# Reviewing a minibinder against the small subunit of exodeoxyribonuclease 7

The target is the small subunit of exodeoxyribonuclease 7 from Candidatus Cloacimonadota. Its site is a long, largely hydrophobic surface formed by helices and a connecting loop, with polar side chains along the edges. The binder is an 85-residue minibinder with three helices.

Target sequence: MNPQEINTKISFEEAIQKLESVIDSLNNPAEPLQKLLDLYEEGVNYLNICKQRLSEAEAKVSILDQKLQEQNQTEP

Starting binder: MLSPEERRRRGVERVERAADAFFSALIGYAEDDPEFRRIVEEHRDEVLEAIRSSDRDEELAERMARARARFQRRVREALERERRR

The two are predicted to dock like this:
Amino acid sequence: MNPQEINTKISFEEAIQKLESVIDSLNNPAEPLQKLLDLYEEGVNYLNICKQRLSEAEAKVSILDQKLQEQNQTEP
Amino acid sequence: MLSPEERRRRGVERVERAADAFFSALIGYAEDDPEFRRIVEEHRDEVLEAIRSSDRDEELAERMARARARFQRRVREALERERRR
């Protein structure tokens, strides 16, 4: 199995910066209101990436703990 | 030189600040429309609560997907109401 099947190369720092770029676009409304959904989708996607990077750090700790328990029995 | 725990905590704080700025920008974009503003504010609260109260990544992902779908539907309905007159 490939534990590095991370589909994105964007780091936590890059995702934060891209989200800030979306915020700048929202603050400069040269776009019509219908573009609001597109800007929203972009911003939420970057926000999800940020949360994923933080969750991966926590999962790393949980995987180590779960690995020790595999000697007994894992639960679903 | 920050420990891994301190880096994670600062990361959480940065995400929370970025999310707040993002939803504030969305609210400002819609400031002339009280219904639209309410839709954005309620969505903001739903997302923040999901982030703080979900115990598992799978649960968080499902709640986020539901919140996004609900938000898109409410925005679409609000835009149609204005055009329909």

All structures and outcomes here are model predictions, and experiments might show something different. Each round edits the current lead, meaning the best design so far, and is compared with it.

## Helix 1 and the face of helix 3

Round 1 puts isoleucine in place of the binder's Val15, and predicted binding is about the same. Valine, on helix 1, rests against the target's Phe12. The longer isoleucine also reaches the target's Cys50, Lys51 and Leu54, but binder Val12 loses its contact with Leu54, which may offset the gain. The starting design remains the current lead.

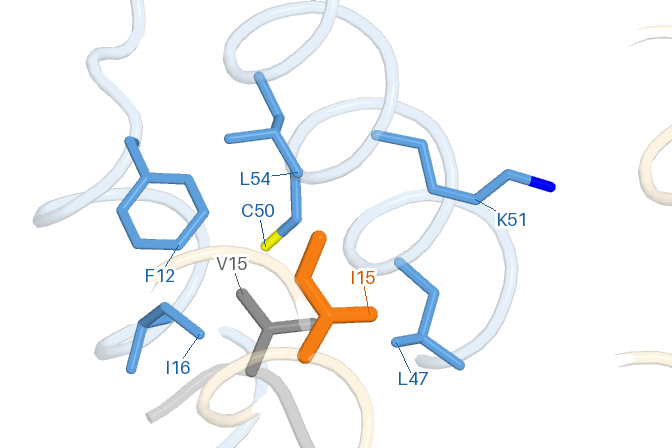
Isoleucine in place of binder Val15, with the old side chain in gray, the new one in orange, and target residues including Phe12, Cys50, Lys51 and Leu54 in blue. Only one of the repeated predictions is pictured each time, with dashes for its possible hydrogen bonds; the discussion ignores those that don't recur across predictions.

Round 2 combines tryptophan in place of Arg14, leucine in place of Ala19, aspartate in place of Arg68 and alanine in place of Phe71. This variant is predicted to bind more weakly and is set aside. It cannot be placed reliably, so only the old contacts offer clues. The two arginines form salt bridges with the target's Glu13 and Glu41, while Ala19 and Phe71 meet its Leu47 and Tyr40. Losing both charge pairs and an aromatic contact could be costly, though no single edit can be blamed.

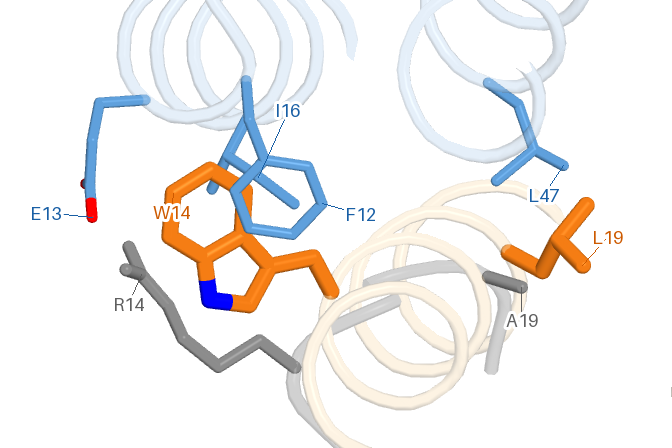
Tryptophan in place of binder Arg14 and leucine in place of Ala19, laid onto the earlier pose beside target Phe12, Glu13, Ile16 and Leu47.

With asparagine in place of Asp57 and phenylalanine in place of Met64, both on helix 3, round 3 is predicted to bind much more tightly. Methionine only grazes the target's Asn48 and Lys51, whereas the new ring settles against its Val44. Position 57 gives up a hydrogen bond to target Ser55 and now just brushes Lys51. Elsewhere, binder Val15, Phe22 and Phe71 gain hydrophobic contacts, although Tyr29 and Arg68 lose hydrogen bonds. Better packing is a plausible explanation, but the edits are not tested separately. Both enter the current lead.

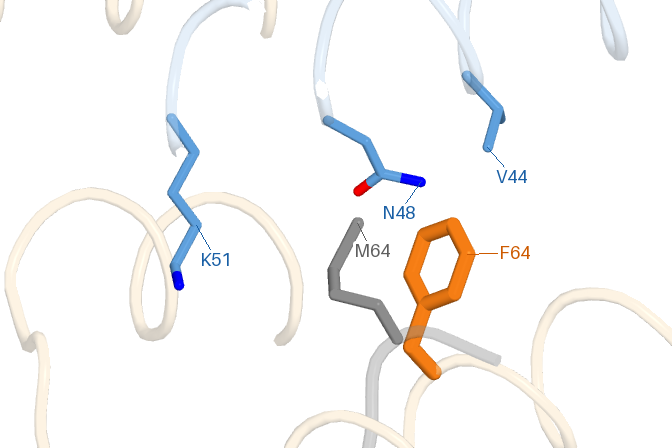
Phenylalanine in place of binder Met64, near target Val44, Asn48 and Lys51.

## The hydrophobic middle of the site

Round 4 brings glutamine in place of Phe22, leucine in place of Phe23, alanine in place of Tyr29 and leucine in place of Ser54. Binding is predicted to be far weaker, with no dependable pose, and the edits are dropped. In the current lead, Phe22 sits among the target's Leu19, Val22, Ile23, Leu26, Tyr40, Gly43, Val44 and Leu47, and Tyr29 covers its Leu26, Leu33 and Leu36. Binder Phe23 and Ser54 make little or no contact. Removing the rings at 22 and 29 is the likeliest cause.

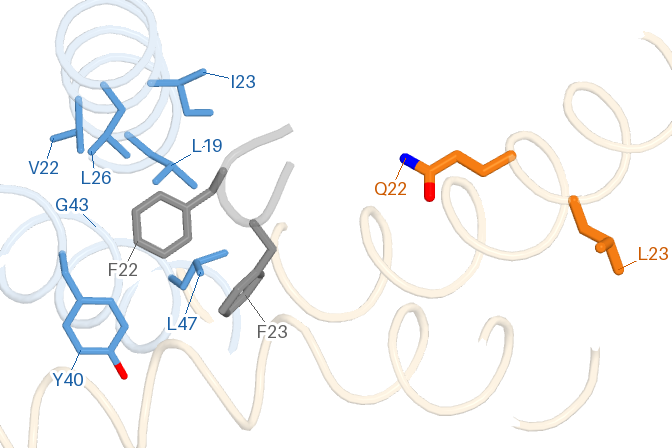
Glutamine in place of binder Phe22 and leucine in place of Phe23, superposed on the earlier pose near target Leu19, Ile23, Leu26, Tyr40 and Leu47.

Round 5 has alanine in place of Val15, arginine in place of Phe22, serine in place of Ala25 and glutamine in place of Asn57. It too is predicted to bind much more weakly and is discarded. Its placement is uncertain, but the lead's geometry would put a charge into the hydrophobic pocket around position 22 and a hydroxyl beside target Leu26. Alanine at 15 would also offer less to target Phe12, Cys50 and Leu54. Any of these could contribute.

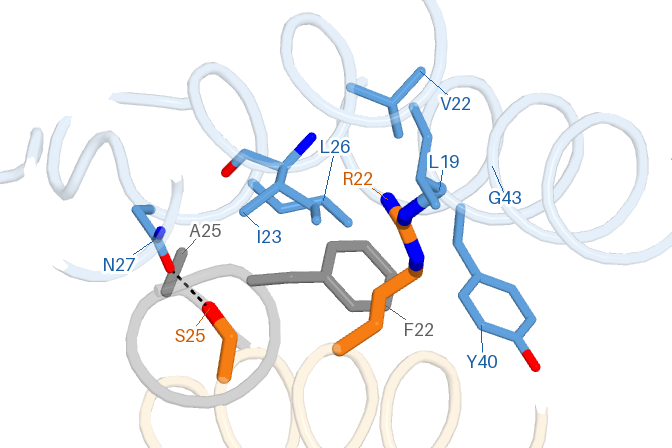
Arginine in place of binder Phe22 and serine in place of Ala25, with target Leu19, Val22, Ile23, Leu26 and Tyr40.

In round 6, methionine in place of Arg14, phenylalanine in place of Val15, valine in place of Ala18 and lysine in place of Glu82 give much weaker predicted binding. No trustworthy pose emerges, and the current lead stands. Methionine cannot keep the salt bridge to target Glu13, and the bulkier residues at 15 and 18 may crowd the surface around target Phe12 and Leu19. Binder Glu82 lies against target Leu33, and the effect of reversing its charge is unclear.

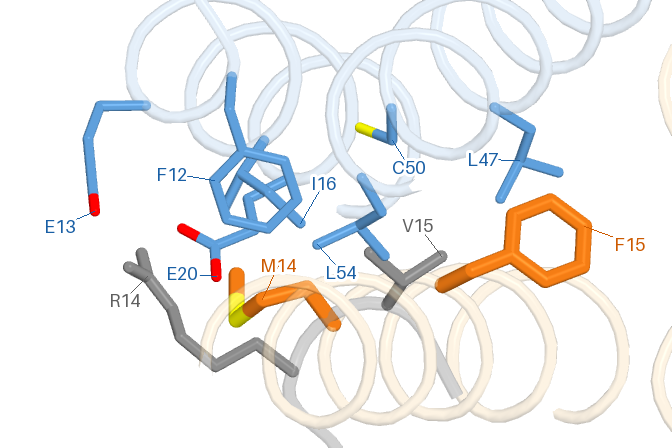
Phenylalanine in place of binder Val15 and methionine in place of Arg14, laid onto the earlier pose by target Phe12, Glu13, Ile16 and Leu54.

## The edges of the interface

Round 7 tries alanine in place of Pro4 and isoleucine in place of Ala50, leaving predicted binding essentially unchanged. Near the start of helix 1, alanine reaches target Val61, where proline has no consistent partner. Position 50, on helix 2, only skims target Lys51 with either side chain. Contacts gained elsewhere come with losses at target Leu36 and Leu37. Neither edit is kept.

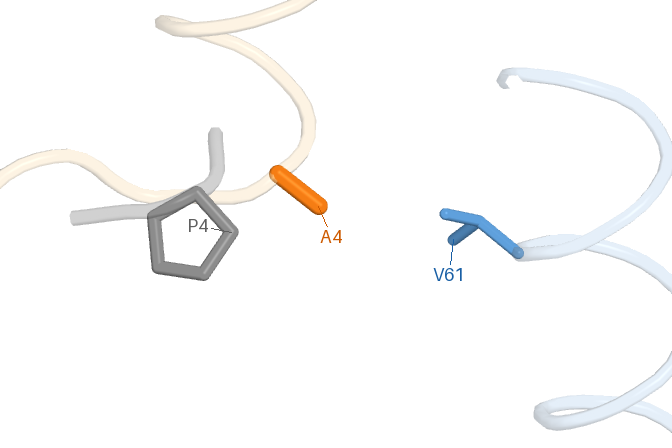
Alanine in place of binder Pro4 beside target Val61, with the old binder laid onto the new pose.

Round 8 makes one edit, isoleucine in place of Arg68, and the design is predicted to bind far more weakly. Arginine lies against the target's Tyr40 and pairs with its Glu41. Isoleucine keeps Tyr40 and adds Val44 but cannot form the salt bridge. Binder Val12, Tyr29 and Val75 also lose contacts, so the cost in this design may reflect a wider loosening of the fit. Arg68 stays.

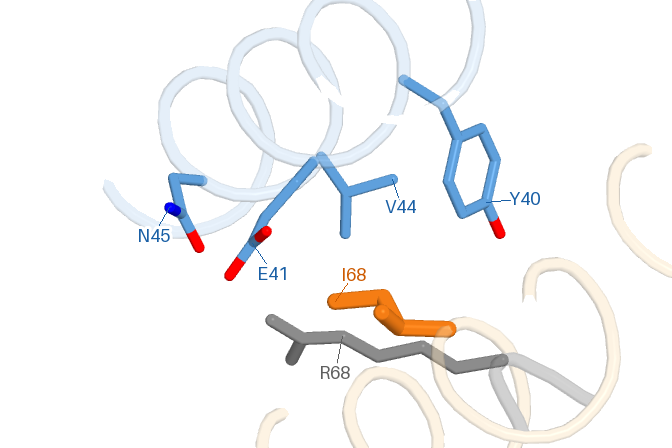
Isoleucine in place of binder Arg68, next to target Tyr40, Glu41, Val44 and Asn45.

Arginine in place of Ala21 and phenylalanine in place of Leu60 make up round 9, which is predicted to bind more weakly. Locally, both look useful. Arginine keeps alanine's contact with target Ile23 and adds a salt bridge to Glu20, while phenylalanine reaches target Asn48 and Lys51 from a previously idle position. Other contacts shift both ways, with binder Ala18, Phe22 and Phe71 each losing a hydrophobic partner. The contacts do not clearly explain the result, and the pair is not retained.

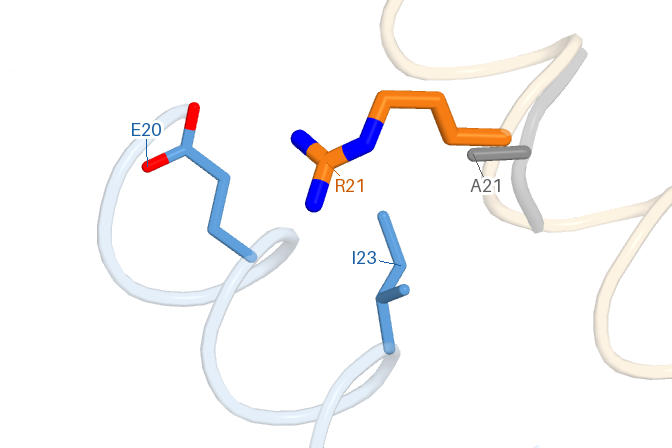
Arginine in place of binder Ala21, with target Glu20 and Ile23.

## The target's loop and the ends of the site

Round 10 pairs leucine in place of Ala18 with glutamine in place of Tyr29, and predicted binding weakens sharply. Leucine adds target Ile16 to the existing contact with Leu19. Glutamine keeps tyrosine's hydrogen bond to the backbone of target Leu26 and adds others to the backbone at Asn28 and Glu31, but gives up packing against Leu26 and Leu33. Helix 3 also loses contacts with target Leu36 and Leu37. The bulkier residue at 18 might disturb how the helices sit, though this is not isolated. The current lead is unchanged.

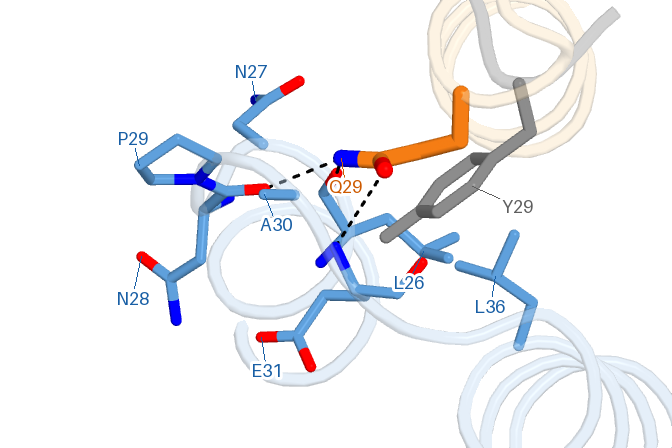
Glutamine in place of binder Tyr29, along the target's Leu26 to Glu31 stretch and Leu36.

Round 11 uses isoleucine in place of Arg7, glutamine in place of Tyr29, phenylalanine in place of Leu60 and methionine in place of Phe64. The result is predicted to bind more tightly, and all four edits join the current lead. Isoleucine meets target Val61, where arginine has no stable contact, and binder Pro4 joins it there. Glutamine hydrogen-bonds to the target backbone at Leu26 and Asn28 and still touches Leu36. Phe60 again covers target Asn48 and Lys51, while Met64 keeps Val44 and adds Leu47. Some contacts disappear, including binder Val12's with target Leu54.

Gln29 and Phe60 have each appeared in a weaker variant, so their value seems to depend on the accompanying edits. Flexible methionine may leave more room for a ring at 60, one helical turn away.

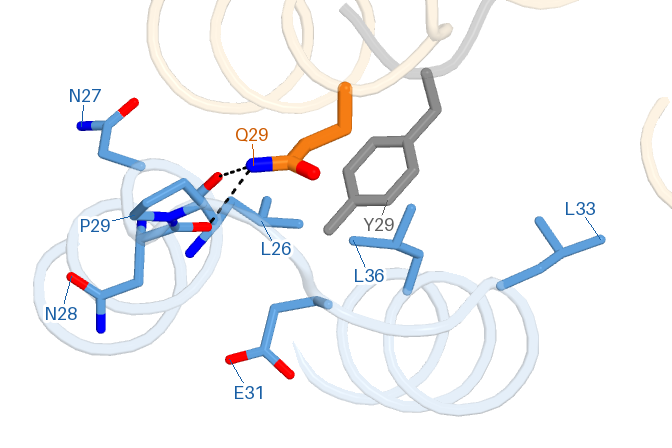
Glutamine in place of binder Tyr29, near target Leu26, Asn28, Leu33 and Leu36.

## Helix 1 along the hydrophobic surface

Round 12 introduces phenylalanine in place of Arg14, proline in place of Ala21, valine in place of Ala25 and isoleucine in place of Phe60. It is predicted to bind much more weakly, lacks a credible pose and goes no further. Proline probably disrupts helix 1 right beside Phe22. The salt bridge to target Glu13 and the ring over Asn48 and Lys51 are also removed, and valine may crowd target Leu26.

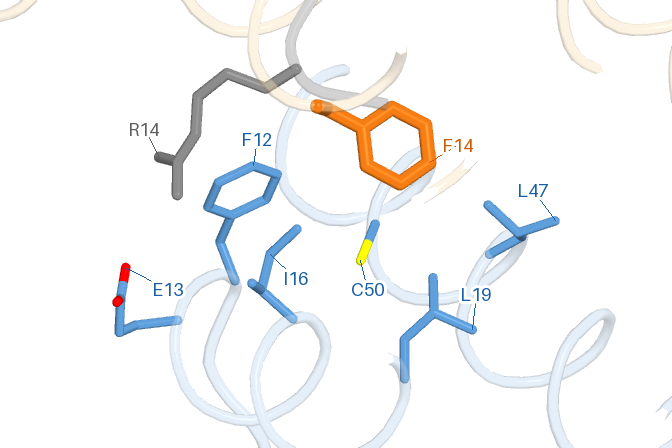
Phenylalanine in place of binder Arg14, with target Phe12, Glu13, Ile16 and Leu19.

For round 13, tyrosine in place of Phe22 is the only edit, and it brings a large drop in predicted binding. The ring keeps most of its neighbors, trades target Val44 for Leu47 and gains a hydrogen bond to the backbone of target Tyr40. Meanwhile, binder Ile51 and Met64 lose contact with target Leu47, and Arg68 loses its hydrogen bond to Asn45. The new bond probably does not repay the cost of burying a hydroxyl in a snug, nonpolar pocket. Phe22 is retained.

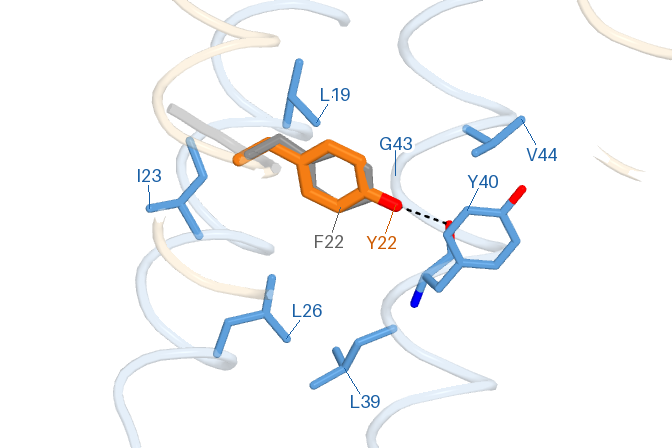
Tyrosine in place of binder Phe22, among target Leu19, Ile23, Leu26, Tyr40, Gly43 and Val44.

Round 14 returns to isoleucine in place of Val15, and this time the design is predicted to bind more tightly. As in round 1, the side chain extends its reach from target Phe12 to Cys50, Lys51 and Leu54. Binder Ile51 and Met64 lose contact with target Leu47. Because binder Val12 has already left Leu54, isoleucine may now fill a vacancy instead of displacing a neighbor. Ile15 enters the current lead.

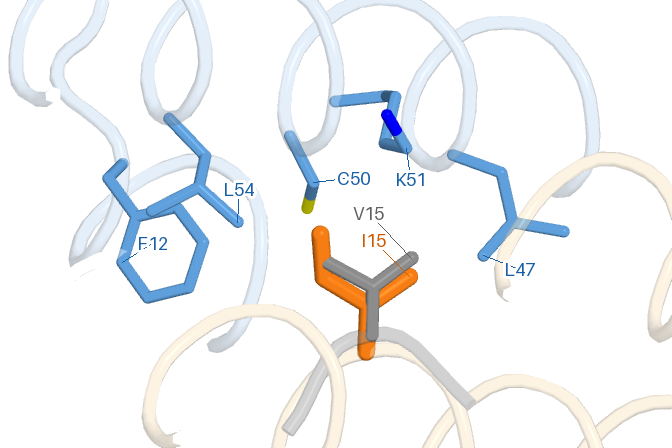
Isoleucine in place of binder Val15, beside target Phe12, Leu47, Cys50, Lys51 and Leu54.

## Helix 3 and the target's Glu41

Round 15 combines proline in place of Arg14, valine in place of Ser54, aspartate in place of Arg68 and asparagine in place of Gln72. Predicted binding is far weaker, and none is kept. Proline still touches target Phe12 but loses the Glu13 salt bridge and may strain helix 1. Aspartate hydrogen-bonds to target Tyr40, giving up arginine's contacts with Glu41, Val44 and Asn45. The shorter asparagine loses glutamine's hydrogen bond to Glu41, while valine preserves the binder loop's backbone bond to target Lys51. Removing both partners of Glu41 and placing a negative charge nearby probably adds to the loss.

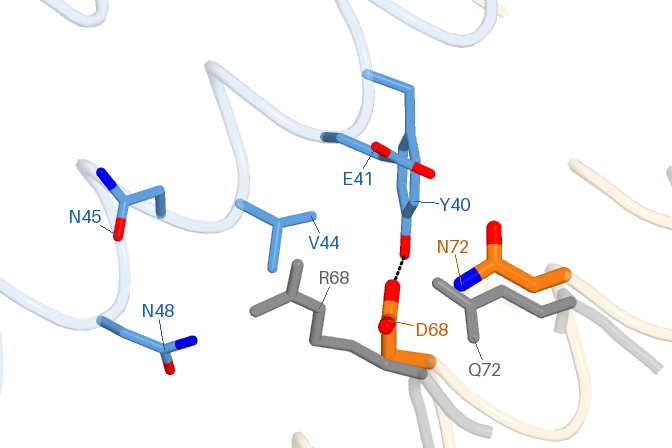
Aspartate in place of binder Arg68 and asparagine in place of Gln72, near target Tyr40, Glu41, Val44 and Asn45.

Round 16 repeats isoleucine in place of Arg68, and the variant is predicted to bind about as tightly as the current lead. Isoleucine keeps the contact with target Val44 but loses the Glu41 salt bridge and the Asn45 hydrogen bond. Unlike round 8, no losses appear elsewhere, suggesting that the rest of this interface holds its position without arginine. With no gain, Arg68 stays.

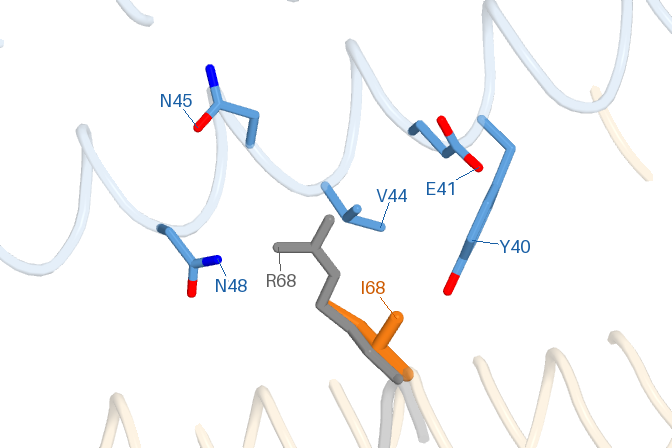
Isoleucine in place of binder Arg68, with target Tyr40, Glu41, Val44, Asn45 and Asn48.

## What this target wants from a binder

The best design overall comes from round 14 and is predicted to bind much more tightly than the start. It carries Ile7, Ile15, Gln29, Asn57 and Phe60, with position 64 back to methionine.

Final binder: MLSPEEIRRRGVERIERAADAFFSALIGQAEDDPEFRRIVEEHRDEVLEAIRSSDRNEEFAERMARARARFQRRVREALERERRR

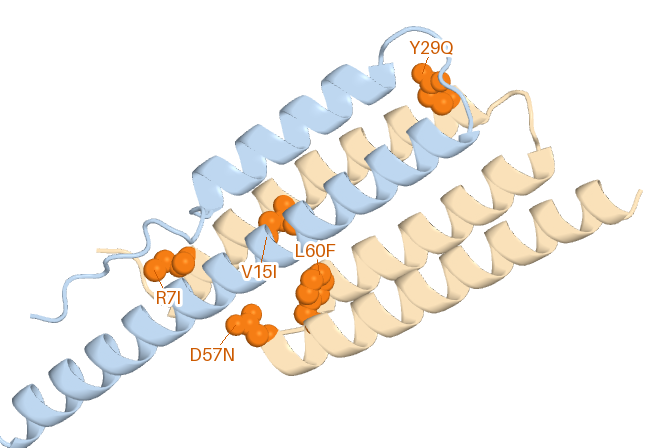
The whole final complex, with the target in pale blue, the binder in pale orange and side chains that differ from the start as orange spheres.

The predictions favor a hydrophobic stripe along helix 1, centered on phenylalanine at binder position 22, in the pocket lined by target Leu19, Val22, Ile23, Leu26 and Tyr40. Isoleucine at 15 suits the target's Phe12, Cys50 and Leu54 in the final background, and isoleucine at 7 extends the stripe to Val61. The best designs keep small residues at 18, 19, 21 and 25, although these are only varied alongside other edits.

On helix 3, the favored combination sets binder Phe60 over target Asn48 and Lys51, Met64 on Val44, Phe71 on Tyr40, and Val75 and Leu79 against Leu37 and Leu33. Polar side chains line the margins: binder Arg14 pairs with target Glu13, Gln29 binds the backbone at the loop, Asn57 meets Ser55, and Arg68 and Gln72 engage Glu41. Arginine is the safer choice at 68, since isoleucine is tolerated in only one of two backgrounds.

The predictions argue most directly against added polarity at 22, even a single hydroxyl. Grouped edits also caution against proline within the contacting stretch of helix 1, losing Arg14, and placing an acid near target Glu41. Extra contacts alone do not ensure tighter predicted binding, so each edit is best judged together with its neighbors.